Scientist: The target is a sulfurtransferase from Actinomycetes: MGADALERVAVVVDARAPERFRGEAEPVDPVAGHVPGAVNVDTARNLDNHGHFRGAAELRELYAGVGATEGADVAAYCGSGVTATHDILAMEVAGIHSALFASSWSGWVADPEHPVERG

The starting minibinder is: SEEDDVEEIRKIFQNEENLQENFDKIDKVASKYGDPKSKSDFKKMFKDMKKAGVSEKVLKGTFYLALKNFGFLKSKTIKELKKELKKVL

Predicted structure:
Amino acid sequence: MGADALERVAVVVDARAPERFRGEAEPVDPVAGHVPGAVNVDTARNLDNHGHFRGAAELRELYAGVGATEGADVAAYCGSGVTATHDILAMEVAGIHSALFASSWSGWVADPEHPVERG
Amino acid sequence: SEEDDVEEIRKIFQNEENLQENFDKIDKVASKYGDPKSKSDFKKMFKDMKKAGVSEKVLKGTFYLALKNFGFLKSKTIKELKKELKKVL
Repeated sequence: MGADALERVAVVVDARAPERFRGEAEPVDPVAGHVPGAVNVDTARNLDNHGHFRGAAELRELYAGVGATEGADVAAYCGSGVTATHDILAMEVAGIHSALFASSWSGWVADPEHPVERG
Repeated sequence: SEEDDVEEIRKIFQNEENLQENFDKIDKVASKYGDPKSKSDFKKMFKDMKKAGVSEKVLKGTFYLALKNFGFLKSKTIKELKKELKKVL
């Protein structure tokens, strides 16, 4: 989906590390922060203490905690779009449908008129 | 079916040790490519991931997820995706 469609999505999931989400570190793009209103679920949170993907019930609880539930209109992004697909897989396991915002943070900040949120 | 495709991809990740380490390598490589727009961009990026030491299982699973989710690739079945993967690996 494109950036304009993202404004109509109920839940936007940022799959990046919390430091990048909060705007505290940005090693790749010229602007730090996240899409306004986005919630953060780092791909690492999809894994249990043994490094395996969590089960459906755990993932459902995790994503429900950020408002991403079954039937919600959900999109996910990261820096380049690739690692956000891991969050999309995790949400599929949890019974939650989501779509990729493929251009992700890099695409969002390429337009200087796009708003940025930090924290 | 799509449900069978998702389950096959899920199984690839479920049996992998050091999944977090592989995800970190993927993120590091992918961040250098910005917004991939073509099959050629994906092939280059995934070859770099292999060179960086991402395991073949994790690379395969991530490749399938990217092909299913990026709009210019989305119409492919897992069977077709496996065929595309052989051209990269």

Colleague: Every structure here, and every gain, loss or tie, is computed rather than measured.

Scientist: The first step edits binder Phe13 to Ile, Leu65 to Phe and Phe70 to Ile. Phe13, in helix 1, meets target Phe53 and Leu89; Leu65, in helix 4, meets target Thr85 and Leu89; loop residue Phe70 covers target Gly81, Val82, Leu100 and Ala102.

Colleague: Computed binding goes down sharply, with no reliable placement of the binder. Reshaping several hydrophobic contacts together probably spoils the fit.

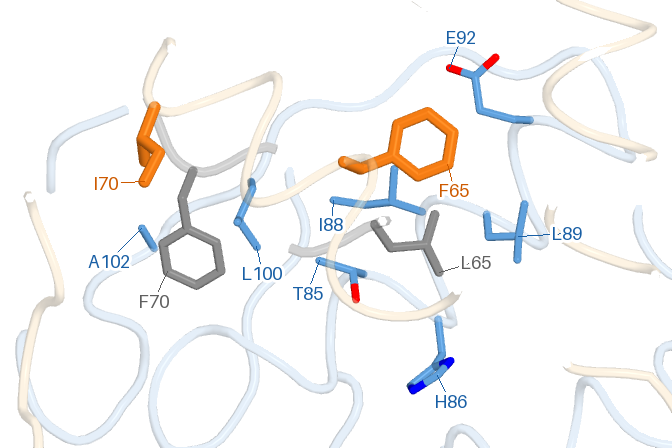
Leu65 to Phe and Phe70 to Ile near target Thr85, Leu89 and Leu100, with old side chains gray, new ones orange and target residues blue. Here and below, any dashes link polar atoms that lie close in one sampled model; the text goes by what most predictions agree on, which may be fewer bonds.

Scientist: What about Gln20 to Leu and Asp35 to Tyr? Gln20, in helix 2, lies against target Ala44 and Leu47, and loop residue Asp35 against target Ser103.

Colleague: This scores above the start and becomes the parent. Leu20 keeps those nonpolar partners, which plausibly suit it better, while Tyr35 adds target Ser80 and Gly107. Either could be responsible.

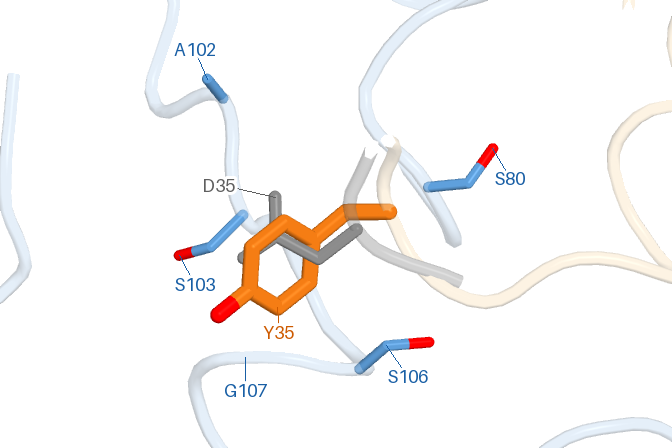
Asp35 to Tyr near target Ser80, Ser103 and Gly107.

Scientist: Next are Gln14 to Pro, Leu65 to Phe and Phe70 to Ala. Gln14, in helix 1, has no regular partner; the others contact the target as before.

Colleague: It scores far below the parent, and the docking is uncertain. Proline may disrupt the helix, phenylalanine may crowd it, and alanine gives up a broad surface.

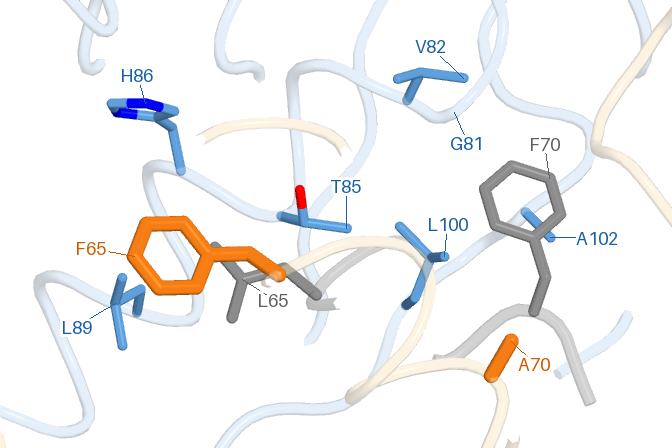
Phe70 to Ala and Leu65 to Phe near target Val82, Thr85 and Leu100.

Scientist: And Val6 to Leu, Gln14 to Arg and Phe70 to Leu? Val6, in helix 1, rests on target Glu92.

Colleague: Computed binding goes down steeply. Leu6 only grazes target Glu92, Arg14 finds no partner, and Leu70 retains just target Ala102. Thinner packing is a likely cause.

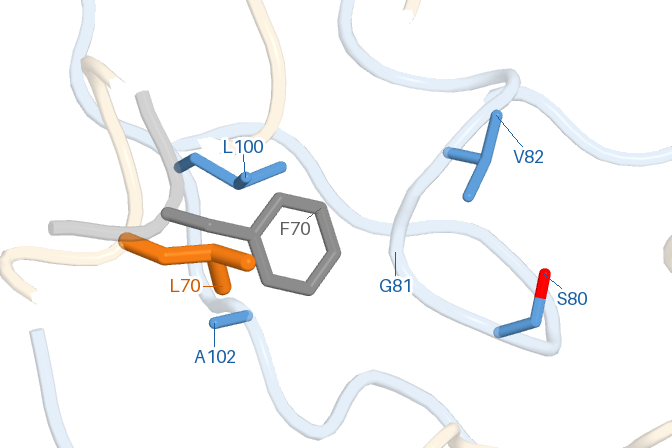
Phe70 to Leu near target Val82, Leu100 and Ala102.

Scientist: Then Ile9 to Ala, Ser31 to Asn and Gly34 to Lys? Ile9, in helix 1, now lacks a steady partner. Ser31, in helix 2, brushes target Arg20 and Val28, and loop residue Gly34 brushes target Ser80 and Ser106.

Colleague: Computed binding goes up, and all three are carried forward. Asn31 hydrogen-bonds to target Arg20, Lys34 forms a salt bridge with target Asp29, and Ala9 skims target Leu89. The longer polar side chains probably help by reaching complementary groups.

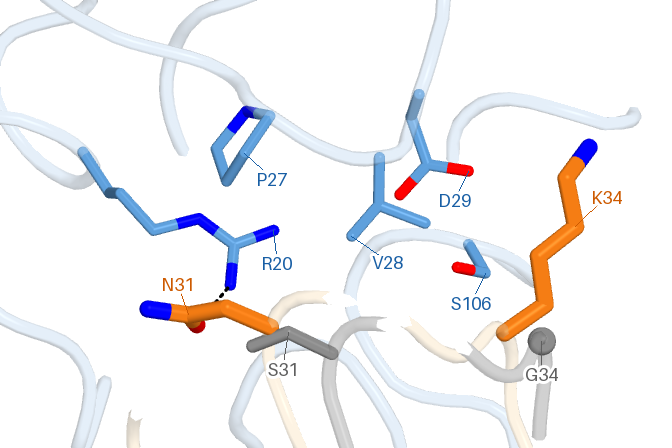
Gly34 to Lys and Ser31 to Asn near target Arg20, Val28 and Asp29.

Scientist: How about Arg10 to Tyr, Gln14 to Glu and Phe23 to Ser? Arg10, in helix 1, meets target Leu89 and Val93, and Gln14 grazes target Phe53 and Val93. Phe23, in helix 2, contacts target Thr43, Leu47 and His86.

Colleague: That lands far below the parent in predicted binding. Tyr10 keeps its partners, but Glu14 and Ser23 have none. Losing the large ring at 23 is the likeliest cost.

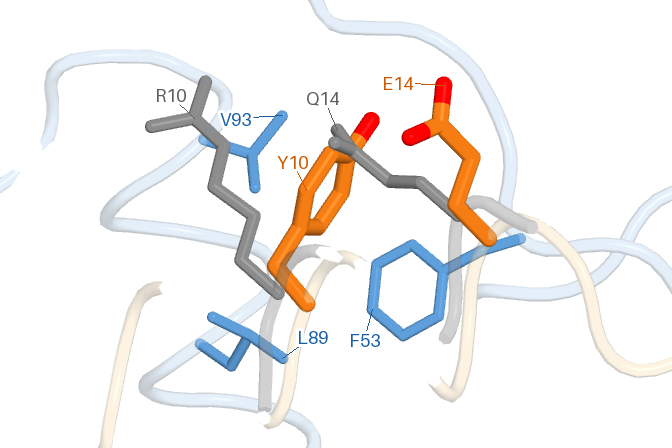
Arg10 to Tyr and Gln14 to Glu near target Phe53, Leu89 and Val93.

Scientist: Now Asn69 to Tyr and Phe70 to Asn. Asn69, in helix 4, touches target Thr85, Ile88 and Leu100, beside the patch Phe70 covers.

Colleague: Computed binding holds about level, so the parent stays. Tyr69 keeps those partners and Asn70 loses contact, while binder Phe72 reaches target Ala102 and Ser103. The neighbouring rings may compensate for Phe70.

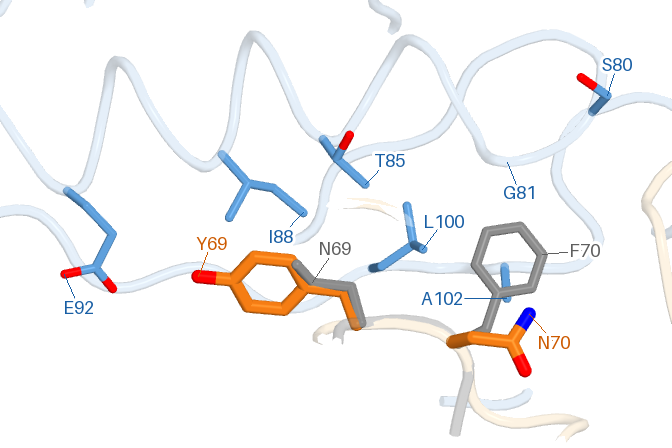
Asn69 to Tyr and Phe70 to Asn near target Ile88, Leu100 and Ala102.

Scientist: What of Arg10 to Leu, Leu20 to Phe and Tyr35 to Arg? Arg10 sits as before, Leu20 meets target Leu47 and Gly51, and Tyr35 meets target Ser80 and Ser103.

Colleague: It scores below the parent. Those contacts persist, and Phe20 adds target Asn49 and His50, but binder Lys34 loses its salt bridge, which may outweigh the extra packing.

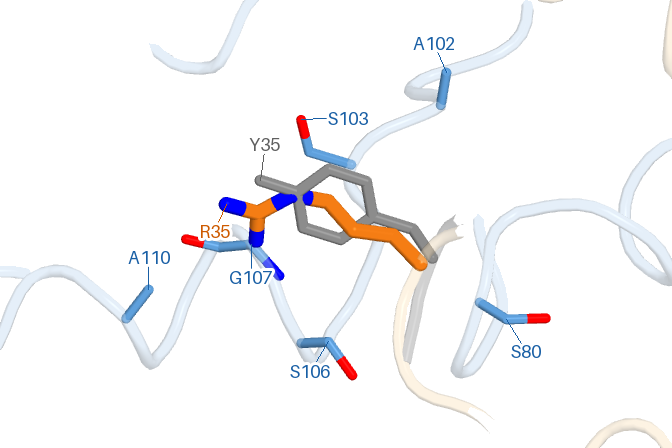
Tyr35 to Arg near target Ser80 and Ser103.

Scientist: And Glu16 to Arg with Phe70 to Leu? Glu16, in a loop, lightly touches target His52, and Phe70 still covers its patch.

Colleague: Computed binding goes down. Arg16 gains a backbone hydrogen bond with target His52, but Leu70 loses contact, apparently without enough compensation this time.

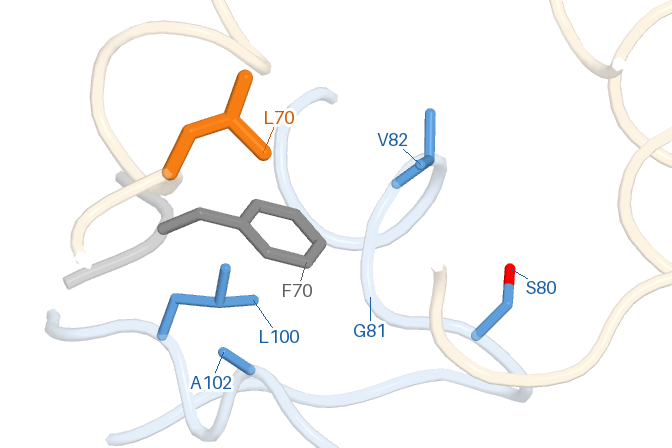
Phe70 to Leu near target Gly81, Val82 and Leu100.

Scientist: Next come Gln14 to Leu, Asn18 to Phe and Met45 to Leu. Gln14 grazes target Phe53 and Val93, loop residue Asn18 hydrogen-bonds to the backbone of target His50, and Met45, in helix 3, contacts target Val82.

Colleague: The design scores far below the parent, with no dependable binding position. Phenylalanine's side chain cannot make that hydrogen bond, though the other edits may contribute.

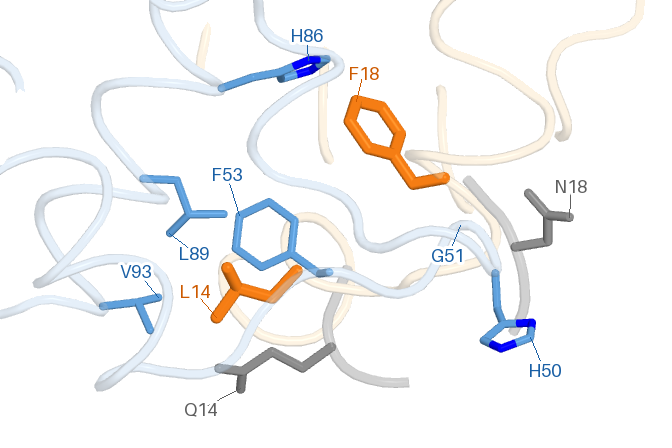
Gln14 to Leu and Asn18 to Phe, overlaid on the parent's pose, near target His50, Phe53 and Val93.

Scientist: What about Val6 to Ile, Phe13 to Arg and Phe23 to Arg? Val6 now has no partner. Phe13 meets target Phe53, His86 and Leu89, and Phe23 meets target Thr43, Leu47 and His86.

Colleague: Computed binding goes down a long way, and no convincing complex emerges. Burying charges against this largely hydrophobic surface is probably costly.

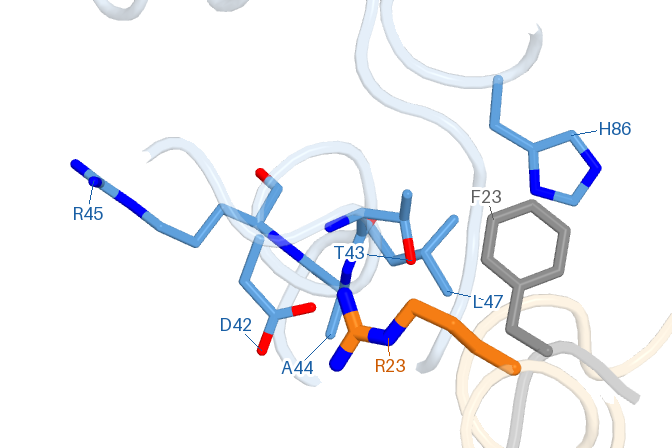
Phe23 to Arg, overlaid on the parent's pose, near target Thr43, Leu47 and His86.

Scientist: Then Phe13 to Val, Leu19 to Phe and Leu20 to Glu? Leu19, in helix 2, contacts target Leu47 and Phe53 and shares a backbone hydrogen bond with target Gly51. Phe13 and Leu20 flank it on the same surface.

Colleague: It scores far below the parent and cannot be placed with confidence. A smaller side chain, a bulkier one and a new charge probably unsettle this hydrophobic cluster.

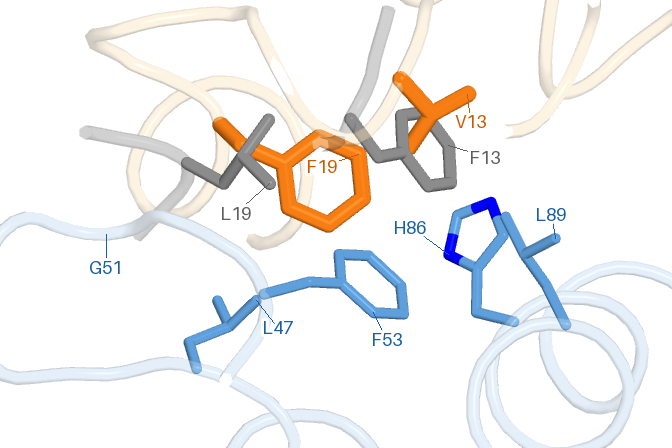
Leu19 to Phe and Phe13 to Val near target Leu47, Phe53 and Leu89.

Scientist: How do Tyr35 to Ala, Ala66 to Ile and Asn69 to Tyr fare? Tyr35 meets target Ser80 and Ser103; Ala66, in helix 4, skims target Val82 and Thr85; Asn69 meets target Thr85, Ile88 and Leu100.

Colleague: Computed binding goes up, making this the parent. Ile66 settles against target Val82, and Tyr69 lies on target Ile88 and Leu100, with Phe70 retained. Fuller hydrophobic packing probably helps. Ala35 loses contact, so that tyrosine seems dispensable here.

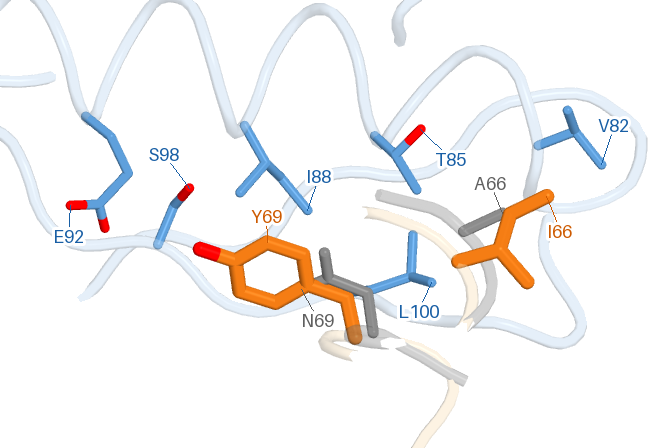
Asn69 to Tyr and Ala66 to Ile near target Val82, Ile88 and Leu100.

Scientist: And Leu19 to Phe, Leu20 to Arg and Tyr33 to Asp? Both leucines touch target Leu47, and Leu19 still meets target Phe53 and Gly51. Tyr33, in helix 2, has no partner.

Colleague: This scores well below the parent. Phe19 and Arg20 still reach target Leu47, the backbone bond shifts to Arg20, and Asp33 brushes target Val28 and Ser80. Binder Asn31 loses its bond to target Arg20, but the contacts hardly explain so large a drop.

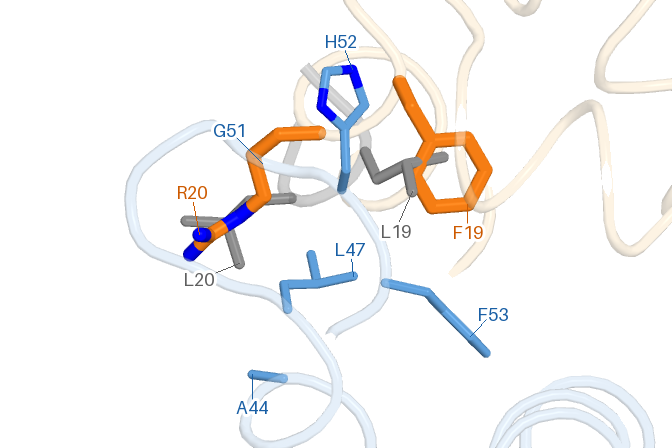
Leu19 to Phe and Leu20 to Arg near target Leu47, Gly51 and Phe53.

Scientist: Next, Phe13 to Leu, Glu17 to Gln and Lys34 to Glu. Phe13 spans target Phe53, His86 and Leu89, loop residue Glu17 meets target His52, and Lys34 now rests on target Val28.

Colleague: Computed binding goes down heavily. Leu13 misses target His86, and Gln17 and Glu34 make only glancing contacts. Leucine may be too small, and Glu34 may be repelled by target Asp29.

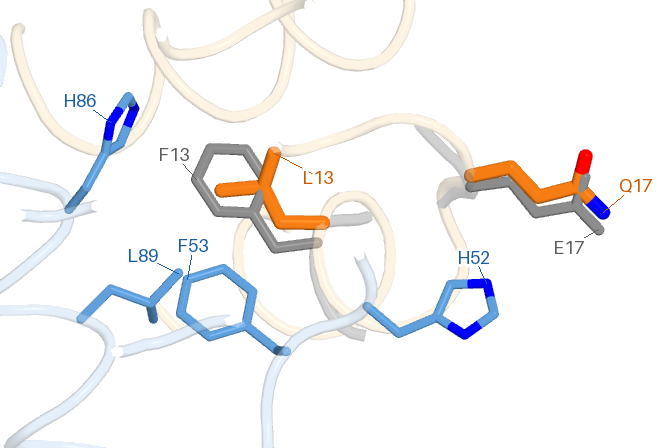
Phe13 to Leu and Glu17 to Gln near target His52, Phe53 and His86.

Scientist: What about binder Ser38 to Thr, Val88 to Ile and Leu89 to Asn? All sit in loops without lasting target contact.

Colleague: It scores above the parent and replaces it. The new residues also stay clear of the target. Binder Asp27 gains a hydrogen bond to target Thr83, while binder Asn31 loses its bond to target Arg20, so any benefit looks indirect.

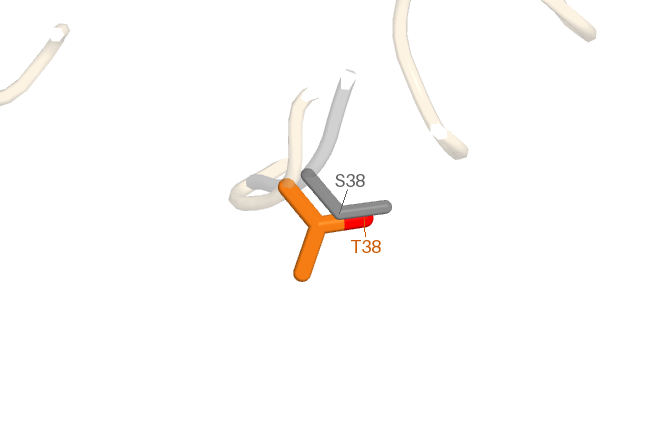
Ser38 to Thr, with no target residue close enough to draw.

Scientist: Then Glu17 to Asp, Leu19 to Val and Phe70 to Ile? Glu17 grazes target His52, Leu19 meets target Leu47, Gly51 and Phe53, and Phe70 occupies its usual patch.

Colleague: Computed binding goes down. Asp17 loses contact, Val19 keeps only target Leu47, and Ile70 only target Ala102. The smaller side chains probably lack the reach.

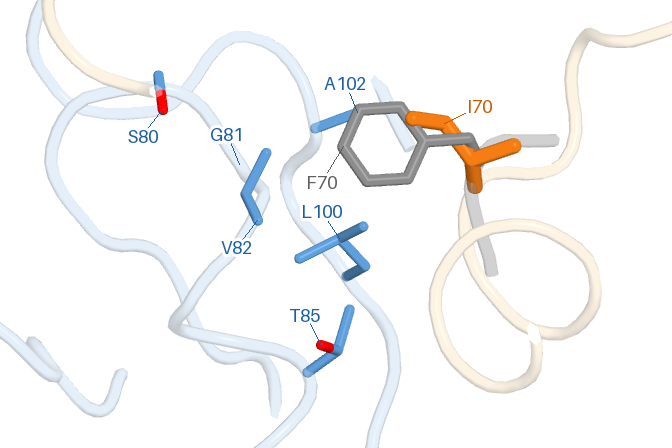
Phe70 to Ile near target Val82, Leu100 and Ala102.

Scientist: And Glu3 to Lys, Asp5 to Leu and Gln14 to Arg? These lie in the opening loop and helix 1, currently without target partners.

Colleague: That scores far below the parent. None gains a partner, so contacts don't explain it, though the more positive charge might matter.

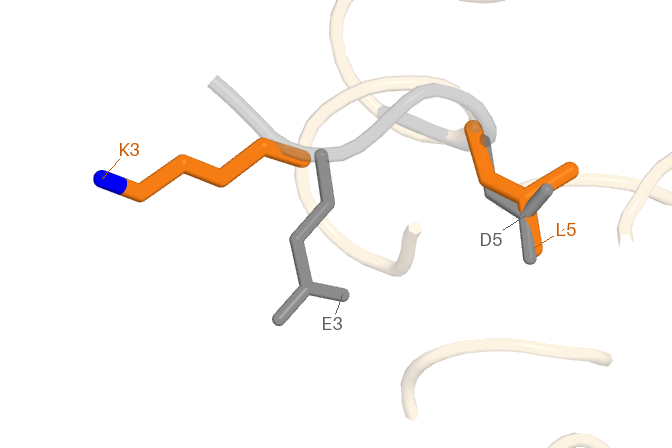
Glu3 to Lys and Asp5 to Leu, with no target residue close enough to draw.

Scientist: Which design comes out best?

Colleague: The one from the step with Ser38 to Thr. It also carries Ala9, Leu20, Asn31, Lys34, Ala35, Ile66, Tyr69, Ile88 and Asn89, and scores far above the start, with a confidently predicted interface: SEEDDVEEARKIFQNEENLLENFDKIDKVANKYKAPKTKSDFKKMFKDMKKAGVSEKVLKGTFYLILKYFGFLKSKTIKELKKELKKIN

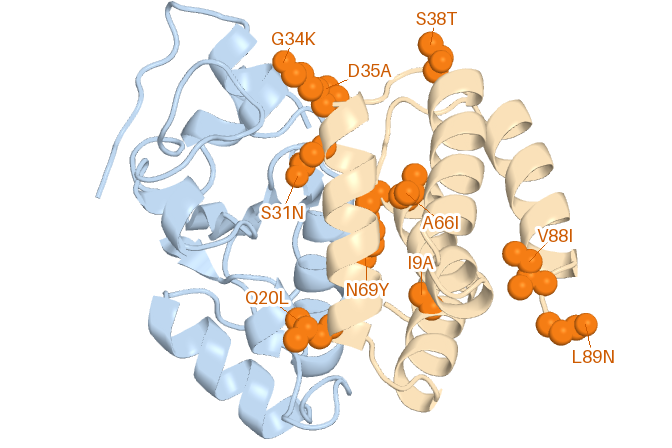
The final complex, with the target pale blue, the binder pale orange and side chains that differ from the start as orange spheres.

Scientist: What does this target want from a binder?

Colleague: The predictions favor broad hydrophobic coverage, though the edits came in groups, so individual roles are inferred. Binder Phe13 and Phe23, with Leu19 and Leu20, cover target Leu47, Phe53, His86 and Leu89. Binder Met45, Leu65 and Ile66 supply nonpolar packing around target Val82 and Thr85, and the rings of Tyr69 and Phe70 extend it over target Ile88, Leu100 and Ala102.

Polar groups suit specific partners: binder Asp27 and Thr62 hydrogen-bond to target Thr83 and His86. Asn31 and Lys34 suit the edge near target Val28, although their earlier polar bonds do not persist.

The predictions argue against shrinking the phenylalanines at binder positions 13 and 23, placing charges there or at 20, enlarging Leu19 or Leu65, making position 34 acidic, or removing Phe70 without another ring to compensate.